Biochemist: Which surface does the minibinder cover on this transcriptional repressor from a marine metagenome?

The target is MRYSHQRNIIYQSICAVKTHPNAHEVINMVQPFIPKISSGTVYRNLSQLVKNKMIKEINVNGISHYDGNIHDHQHFNCTECKSIIDYTVDSNSLMDQFTNLTTHEAKECQVIFSGICNACQSTINKEIVC

The starting binder is SRFDLTPEERDAFLAELQGYYAANPEEGRKMSPEERMALFARLYRRAKPALASMSDAEFIEFNRRGVDLETRYDDEGLPPDEFAREEAELMAQ

Co-folded model of the target and the binder:
């Protein structure tokens, strides 16, 4: 991959947060560094970063989100606040189960849990009590 | 070019950058553009031995000039032959 100054700034911006930004959020995050960057430039660089495995792309409810943490981990999607939260689970056991049950060759395993995060549970509980 | 990372150099750079933000979870959101560029310069140069002779200040300025050039090309209509000429001068450092 050719050295790109803009792509490195986009990459750093994604790695600097744990919010798993979508493309629109990435554009907003990068504009203080590159005020005149177009959305097209951001999309091209995101595609290159995913292709070269420098970031991960996570599809949540049909929308792509980007994750700077490329190490093995999984995600929780809060249906209330739409937060995407990292957690660590050993996905190797799921891969082993799949391999033992089928003749398909699995290349990767991604798990996304959906539900209500702790912060939203606390808010809902306070509203109910009060 | 001498700025391009080999797969091994890239993996080392990714590991260092990921490790930094894991150890400093609030720093990423609080860092100014200047602070992010300085961090990038430090970690990238450590991962790329060919850049060892370039100071942090020189690498930061290299990146500032490169951002301007790439913006002018991608988003402001700089012609391809002018971009190629300016890029060659920039990358010759």
């Amino acid at each position: 991959m050719r050295y790109s100054h803009q792509r490195n700034i986009i990459y750093q911006s994604i790695c600097a947060v744990k919010t798993h930004p979508n493309a629109h959020e990435v554009i907003n995050m990068v504009q203080p560094f590159i005020p005149k960057i177009s959305s097209g430039t951001v999309y091209r660089n995101l595609s290159q970063l995913v292709k070269n495995k420098m970031i991960k792309e996570i599809n949540v409810n049909g929308i792509s989100h980007y994750d700077g943490n490329i190490h093995d981990h999984q995600h929780f999607n809060c249906t209330e606040c739409k937060s995407i939260i990292d957690y660590t689970v050993d996905s190797n056991s799921l891969m082993d189960q799949f391999t033992n049950l089928t003749t398909h060759e699995a290349k990767e395993c991604q798990v996304i849990f959906s539900g209500i995060c702790n912060a939203c549970q606390s808010t809902i509980n306070k509203e109910i009590v009060c | 070019s001498r700025f391009d990372l080999t797969p091994e150099e890239r993996d080392a750079f990714l590991a260092e950058l990921q490790g930094y933000y894991a150890a400093n979870p609030e720093e990423g959101r609080k860092m100014s553009p200047e602070e992010r560029m300085a961090l990038f310069a430090r970690l990238y140069r450590r991962a790329k031995p060919a850049l060892a002779s370039m100071s942090d200040a020189e690498f930061i300025e290299f990146n500032r000039r490169g951002v301007d050039l790439e913006t002018r090309y991608d988003d402001e209509g700089l012609p391809p032959d002018e971009f190629a000429r300016e890029e060659a001068e920039l990358m010759a450092q």

Structural biologist: It covers the target's N-terminal tail, the following helix and neighboring loops. Nothing here is measured: structures and effects alike come from a prediction model.

Biochemist: What does R10M+F62D+E76L do to the binder?

Structural biologist: Predicted binding is greatly reduced. Met10 still touches target Met54 but lacks arginine's hydrogen bond to the Asn52 backbone. Asp62 gives up phenylalanine's packing against target Tyr3 and His5, and Leu76 cannot keep the salt bridge to target Lys36.

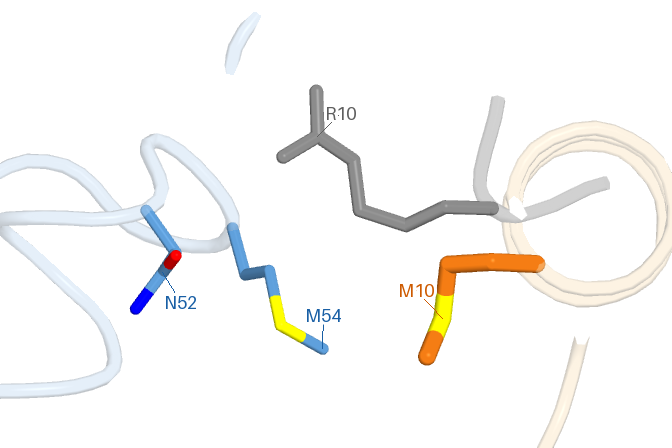
R10M beside target Asn52 and Met54, with the old side chain gray, the new one orange and target residues blue. Dashes in these pictures mark polar contacts in a single prediction; a bond that most other predictions lack is treated as absent in the text.

Biochemist: And R36M+D74E?

Structural biologist: The pair is predicted to stabilize the complex and becomes the baseline. Met36 trades a hydrogen bond to target Ser13 for packing and a backbone hydrogen bond with Gln12, while staying against Phe33. Glu74, longer than aspartate, reaches target Arg44 for a salt bridge. Either could be responsible.

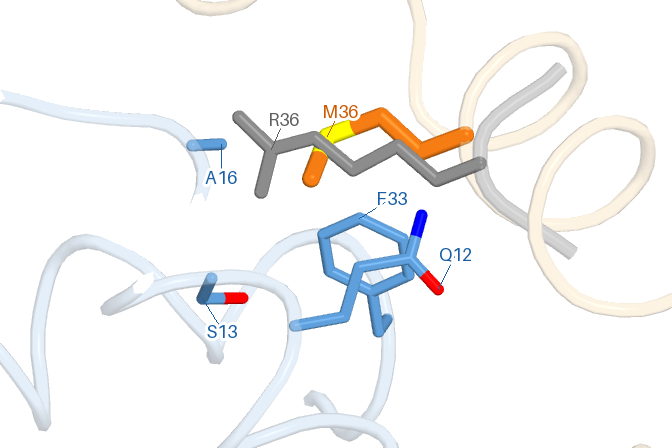
R36M with target Gln12, Ser13, Ala16 and Phe33.

Biochemist: What about M36R+E70Q?

Structural biologist: That is a predicted loss. Arg36 keeps target Phe33 but leaves Gln12. Gln70 still bonds to the backbone of target His5 and Gln6, but without glutamate's charge or its additional hydrogen bond to His5.

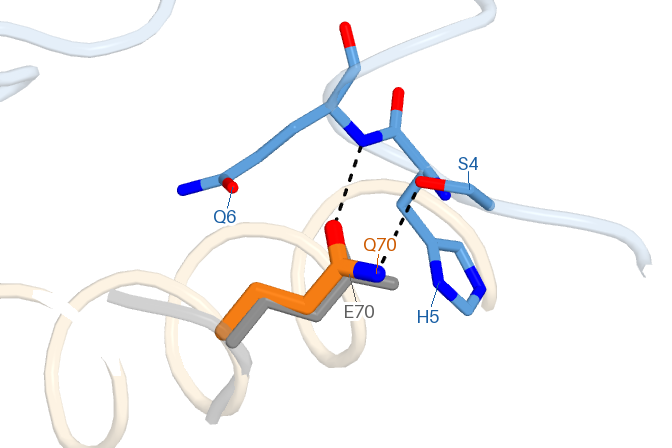
E70Q with target Ser4, His5 and Gln6.

Biochemist: How does M36R+D68E+E70R fare?

Structural biologist: The predicted effect is negative. Arg70 merely rests against target Gln6, plausibly because arginine cannot accept hydrogen bonds from the backbone as glutamate does. Arg36 moves to target Ala16, and position 68 has no lasting contact either way.

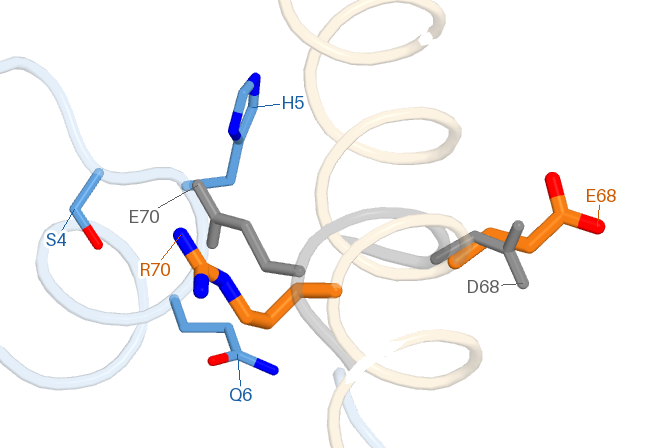
E70R and D68E with target Ser4, His5 and Gln6.

Biochemist: And L17M+M36R+E70Q?

Structural biologist: Predicted binding is improved, making this the baseline. Since the other two mutations lose without it, L17M earns the credit. Met17 touches target Tyr11, Gln12 and Cys15 just as leucine does, so a better fit of its flexible chain is only an inference. Arg36 lies against target Ala16, Gln70 holds only Gln6, and binder Asp4 and Leu5 now engage target Met1.

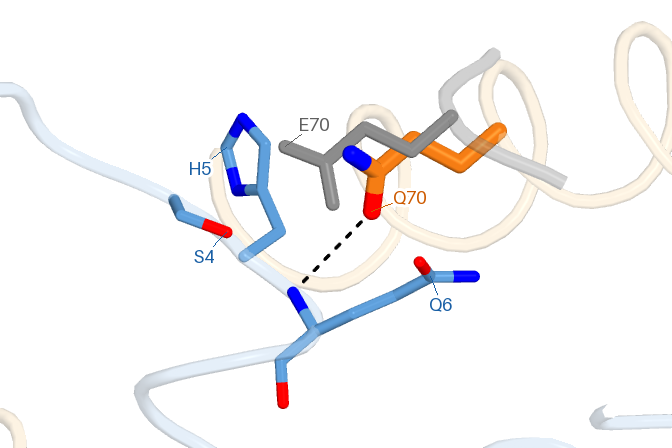
E70Q with target Ser4, His5 and Gln6.

Biochemist: What happens with Y44A+F62I+Q70Y?

Structural biologist: It is predicted to be severely damaging, and no reliable binding arrangement emerges. Two rings that lie against target Tyr3 are removed together, and tyrosine replaces the glutamine bonded to the target's Gln6 backbone.

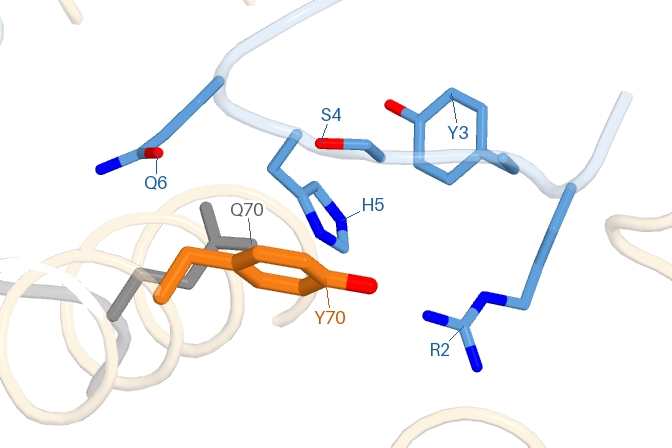
Q70Y with target Arg2, Tyr3, Ser4, His5 and Gln6.

Biochemist: And G28E+F62M+E74Q?

Structural biologist: Predicted binding is reduced. Glu28 gains contact with target Lys18, and Met62 keeps Tyr3 and His5, though without a flat ring. Gln74 drops the hydrogen bond that glutamate makes to target Thr41 in this baseline.

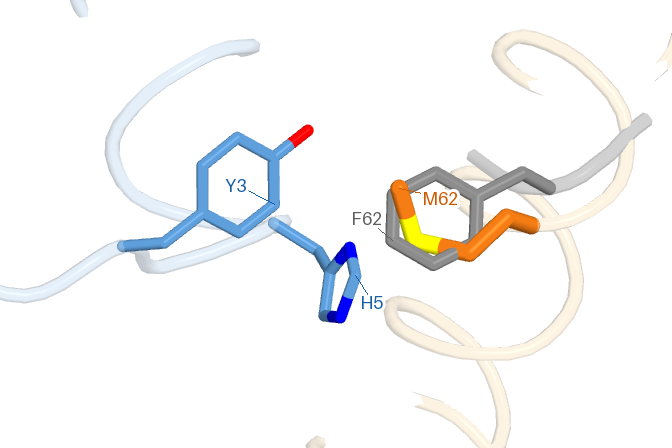
F62M with target Tyr3 and His5.

Biochemist: What of L5F+F62L+E74N?

Structural biologist: These are predicted to destabilize the complex. Phe5 keeps the backbone hydrogen bond to target Met1 and adds packing, while Asn74 bonds to target Gln6 instead of Thr41. Leu62 leaves target Tyr3 and only grazes His5, suggesting that hydrophobicity alone is insufficient there.

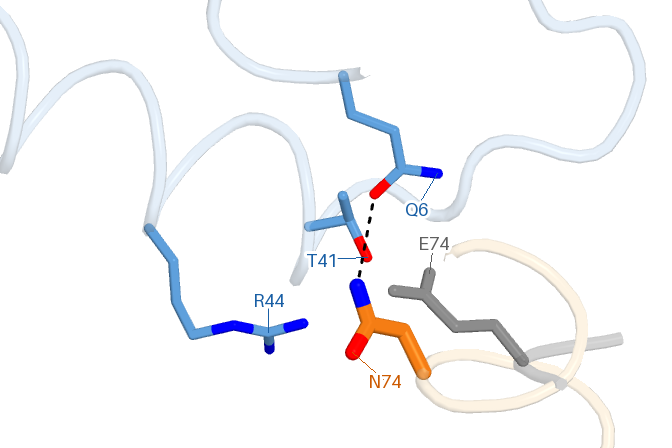
E74N with target Gln6, Thr41 and Arg44.

Biochemist: And Y44W+F62S?

Structural biologist: A large predicted loss follows. Trp44 reaches target Met1 as well as Tyr3, but little Ser62 abandons Tyr3 and scarcely meets His5. The missing phenyl ring is the likelier cause, though tryptophan is not tested separately.

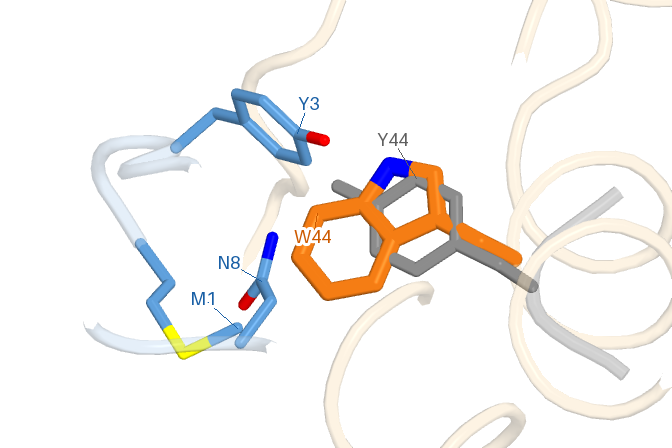
Y44W with target Met1, Tyr3 and Asn8.

Biochemist: What does L5I+Q70E give?

Structural biologist: Predicted binding is essentially unchanged, so the baseline stays. Ile5 preserves the bond to target Met1, which needs only backbone atoms. Glu70 recovers its hydrogen bonds around target His5, while binder Arg10 loses its hold on target Met1 and Asn52.

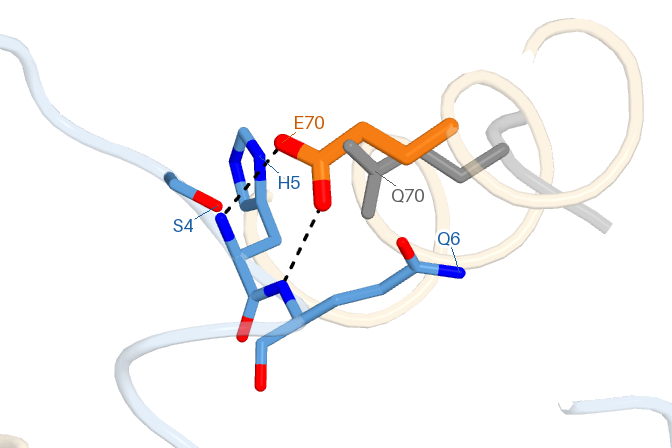
Q70E with target Ser4, His5 and Gln6.

Biochemist: And R36Y+T71I?

Structural biologist: The predicted effect is strongly negative. Tyr36 leaves target Ala16 for Ser13 and Met29, and Ile71, like threonine, makes little contact. The binder shifts, pulling its Phe3 off target Tyr3 and its Asp4 off Met1 and Arg2. Perhaps the rigid ring cannot fit the original arrangement.

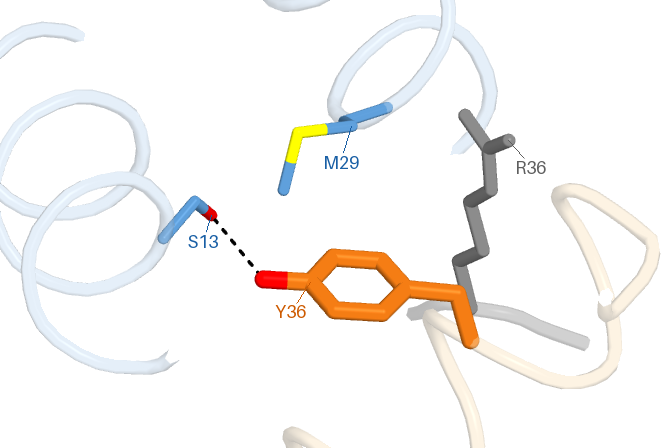
R36Y with target Ser13 and Met29, the old binder laid onto the new pose.

Biochemist: How about D4E+F59E?

Structural biologist: Predicted binding falls sharply, leaving no trustworthy pose to inspect. The mutant lengthens the aspartate that bonds to the target's Tyr3 backbone and puts a charge where phenylalanine rests against that same tyrosine. Either could disrupt the grip on the tail.

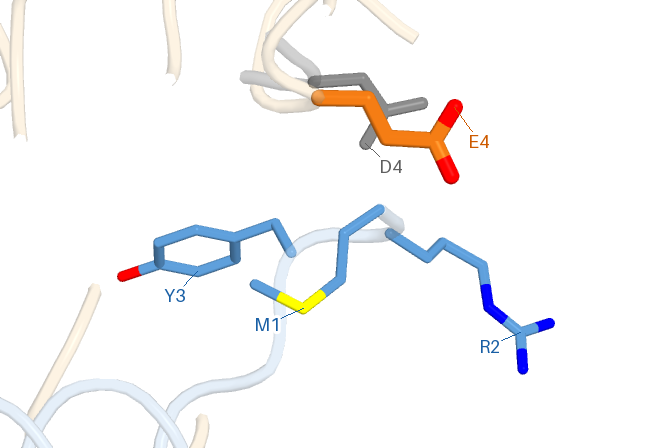
D4E with target Met1, Arg2 and Tyr3.

Biochemist: And F62M+N63G?

Structural biologist: This pair is predicted to destabilize the complex considerably. Met62 loses the ring's packing, making only a backbone hydrogen bond to target His5. Gly63 has no side chain to replace asparagine's hydrogen bonds to target Tyr3 and His5, and may also loosen the binder's helix.

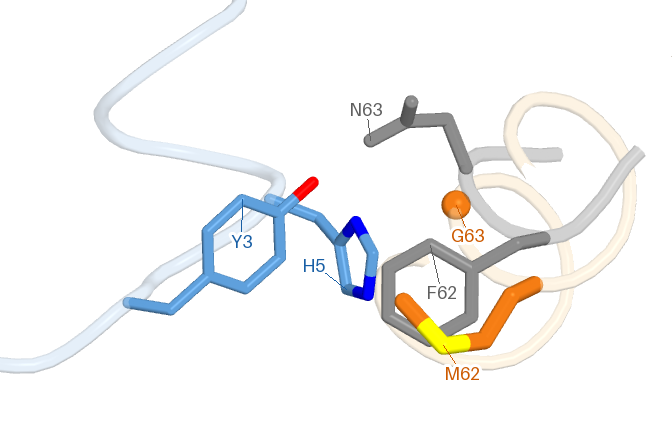
F62M and N63G with target Tyr3 and His5.

Biochemist: What about G66Y+Q70Y?

Structural biologist: Predicted binding is much reduced. Tyr66 adds packing against target Tyr3 and His5, where glycine offers almost none. Tyr70 touches target Gln6 and Ile34 but forfeits the hydrogen bond to the Gln6 backbone. Two bulky rings may crowd this spot.

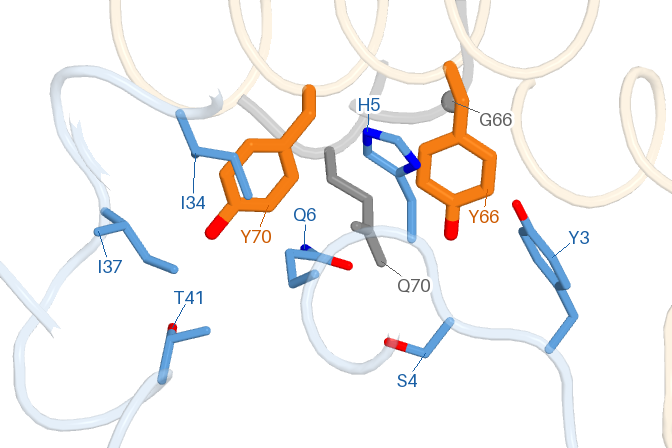
Q70Y and G66Y with target Tyr3, Ser4, His5, Gln6, Ile34, Ile37 and Thr41.

Biochemist: And D4L+E74S?

Structural biologist: It is predicted to be very damaging, and the binder finds no dependable placement. Leucine's side chain cannot reproduce aspartate's hydrogen bond to the target's Tyr3 backbone, and serine is probably too short to reach target Thr41.

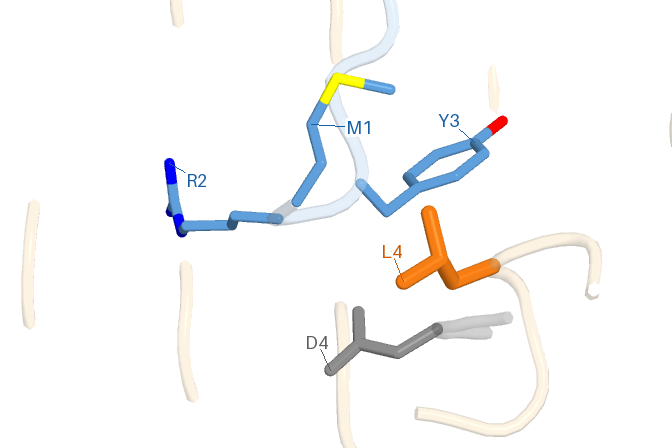
D4L with target Met1, Arg2 and Tyr3.

Biochemist: What does R10L+A41G do?

Structural biologist: It brings a predicted gain and becomes the baseline. Leu10 gives up the hydrogen bond to the target's Asn52 backbone but nestles against both Met1 and Met54, suitable partners for a nonpolar side chain. Position 41 has no persistent target contact before or after, so leucine is the likelier contributor, though neither is isolated.

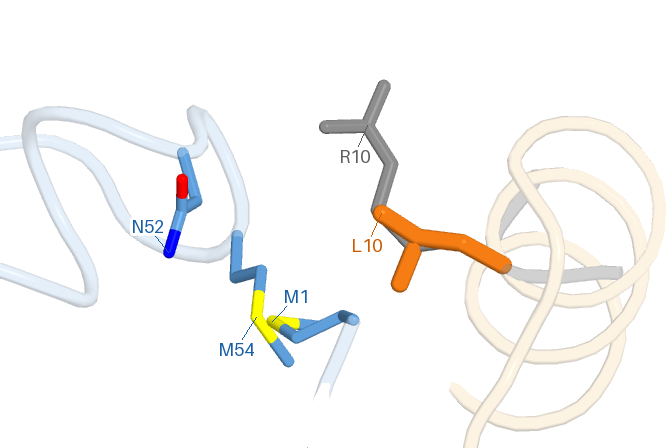
R10L with target Met1, Asn52 and Met54.

Biochemist: And F3Y+Q70E?

Structural biologist: The pair is predicted to be tolerated, without displacing the baseline. The binder's new tyrosine lies against target Tyr3 as phenylalanine does. Glu70 again adds hydrogen bonds to target His5 and Gln6, but binder Asn63 loses its bond to His5, possibly offsetting them.

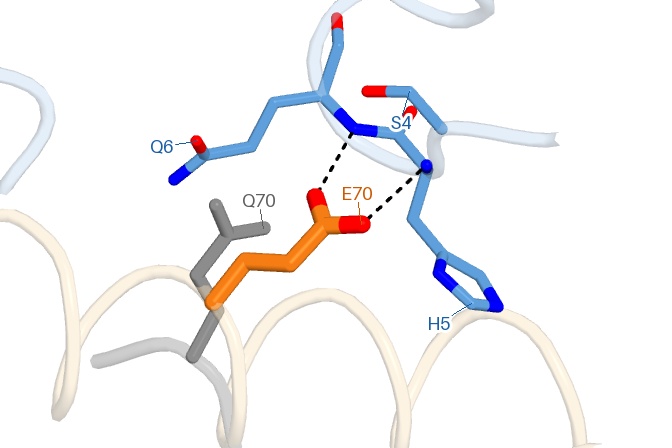
Q70E with target Ser4, His5 and Gln6.

Biochemist: Which design comes out best overall?

Structural biologist: The one carrying R10L+L17M+A41G+E70Q+D74E, with Arg36 restored. Its interface is confidently modelled, and its predicted binding is far better than at the start.

Its sequence is SRFDLTPEELDAFLAEMQGYYAANPEEGRKMSPEERMALFGRLYRRAKPALASMSDAEFIEFNRRGVDLQTRYEDEGLPPDEFAREEAELMAQ

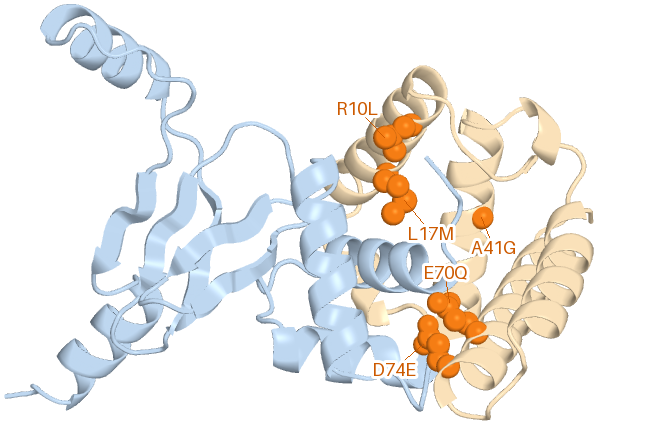
The whole final complex, with the target pale blue, the binder pale orange and side chains that differ from the start as orange spheres.

Biochemist: So what does this target want from a binder?

Structural biologist: The predictions favor enclosing target Tyr3 with the binder's aromatic residues at 3, 44, 59 and 62, supported by hydrogen bonds from Asp4 and Asn63. Every mutant replacing Phe62 loses, although each carries other mutations too.

They also favor nonpolar packing, with binder Met17 against target Tyr11, Gln12 and Cys15, and probably Leu10 between target Met1 and Met54. The best designs have glutamine or glutamate at binder position 70, facing target Gln6, flexible arginine or methionine at 36, and glutamate at 74. Binder Glu76 and Glu87 pair with target Lys36 and Arg2.

On this evidence, mostly from combined mutations, avoid stripping rings from around target Tyr3, replacing binder Asp4 or Asn63, or putting tyrosine at binder position 36 or 70. Extra contacts alone do not ensure a predicted gain.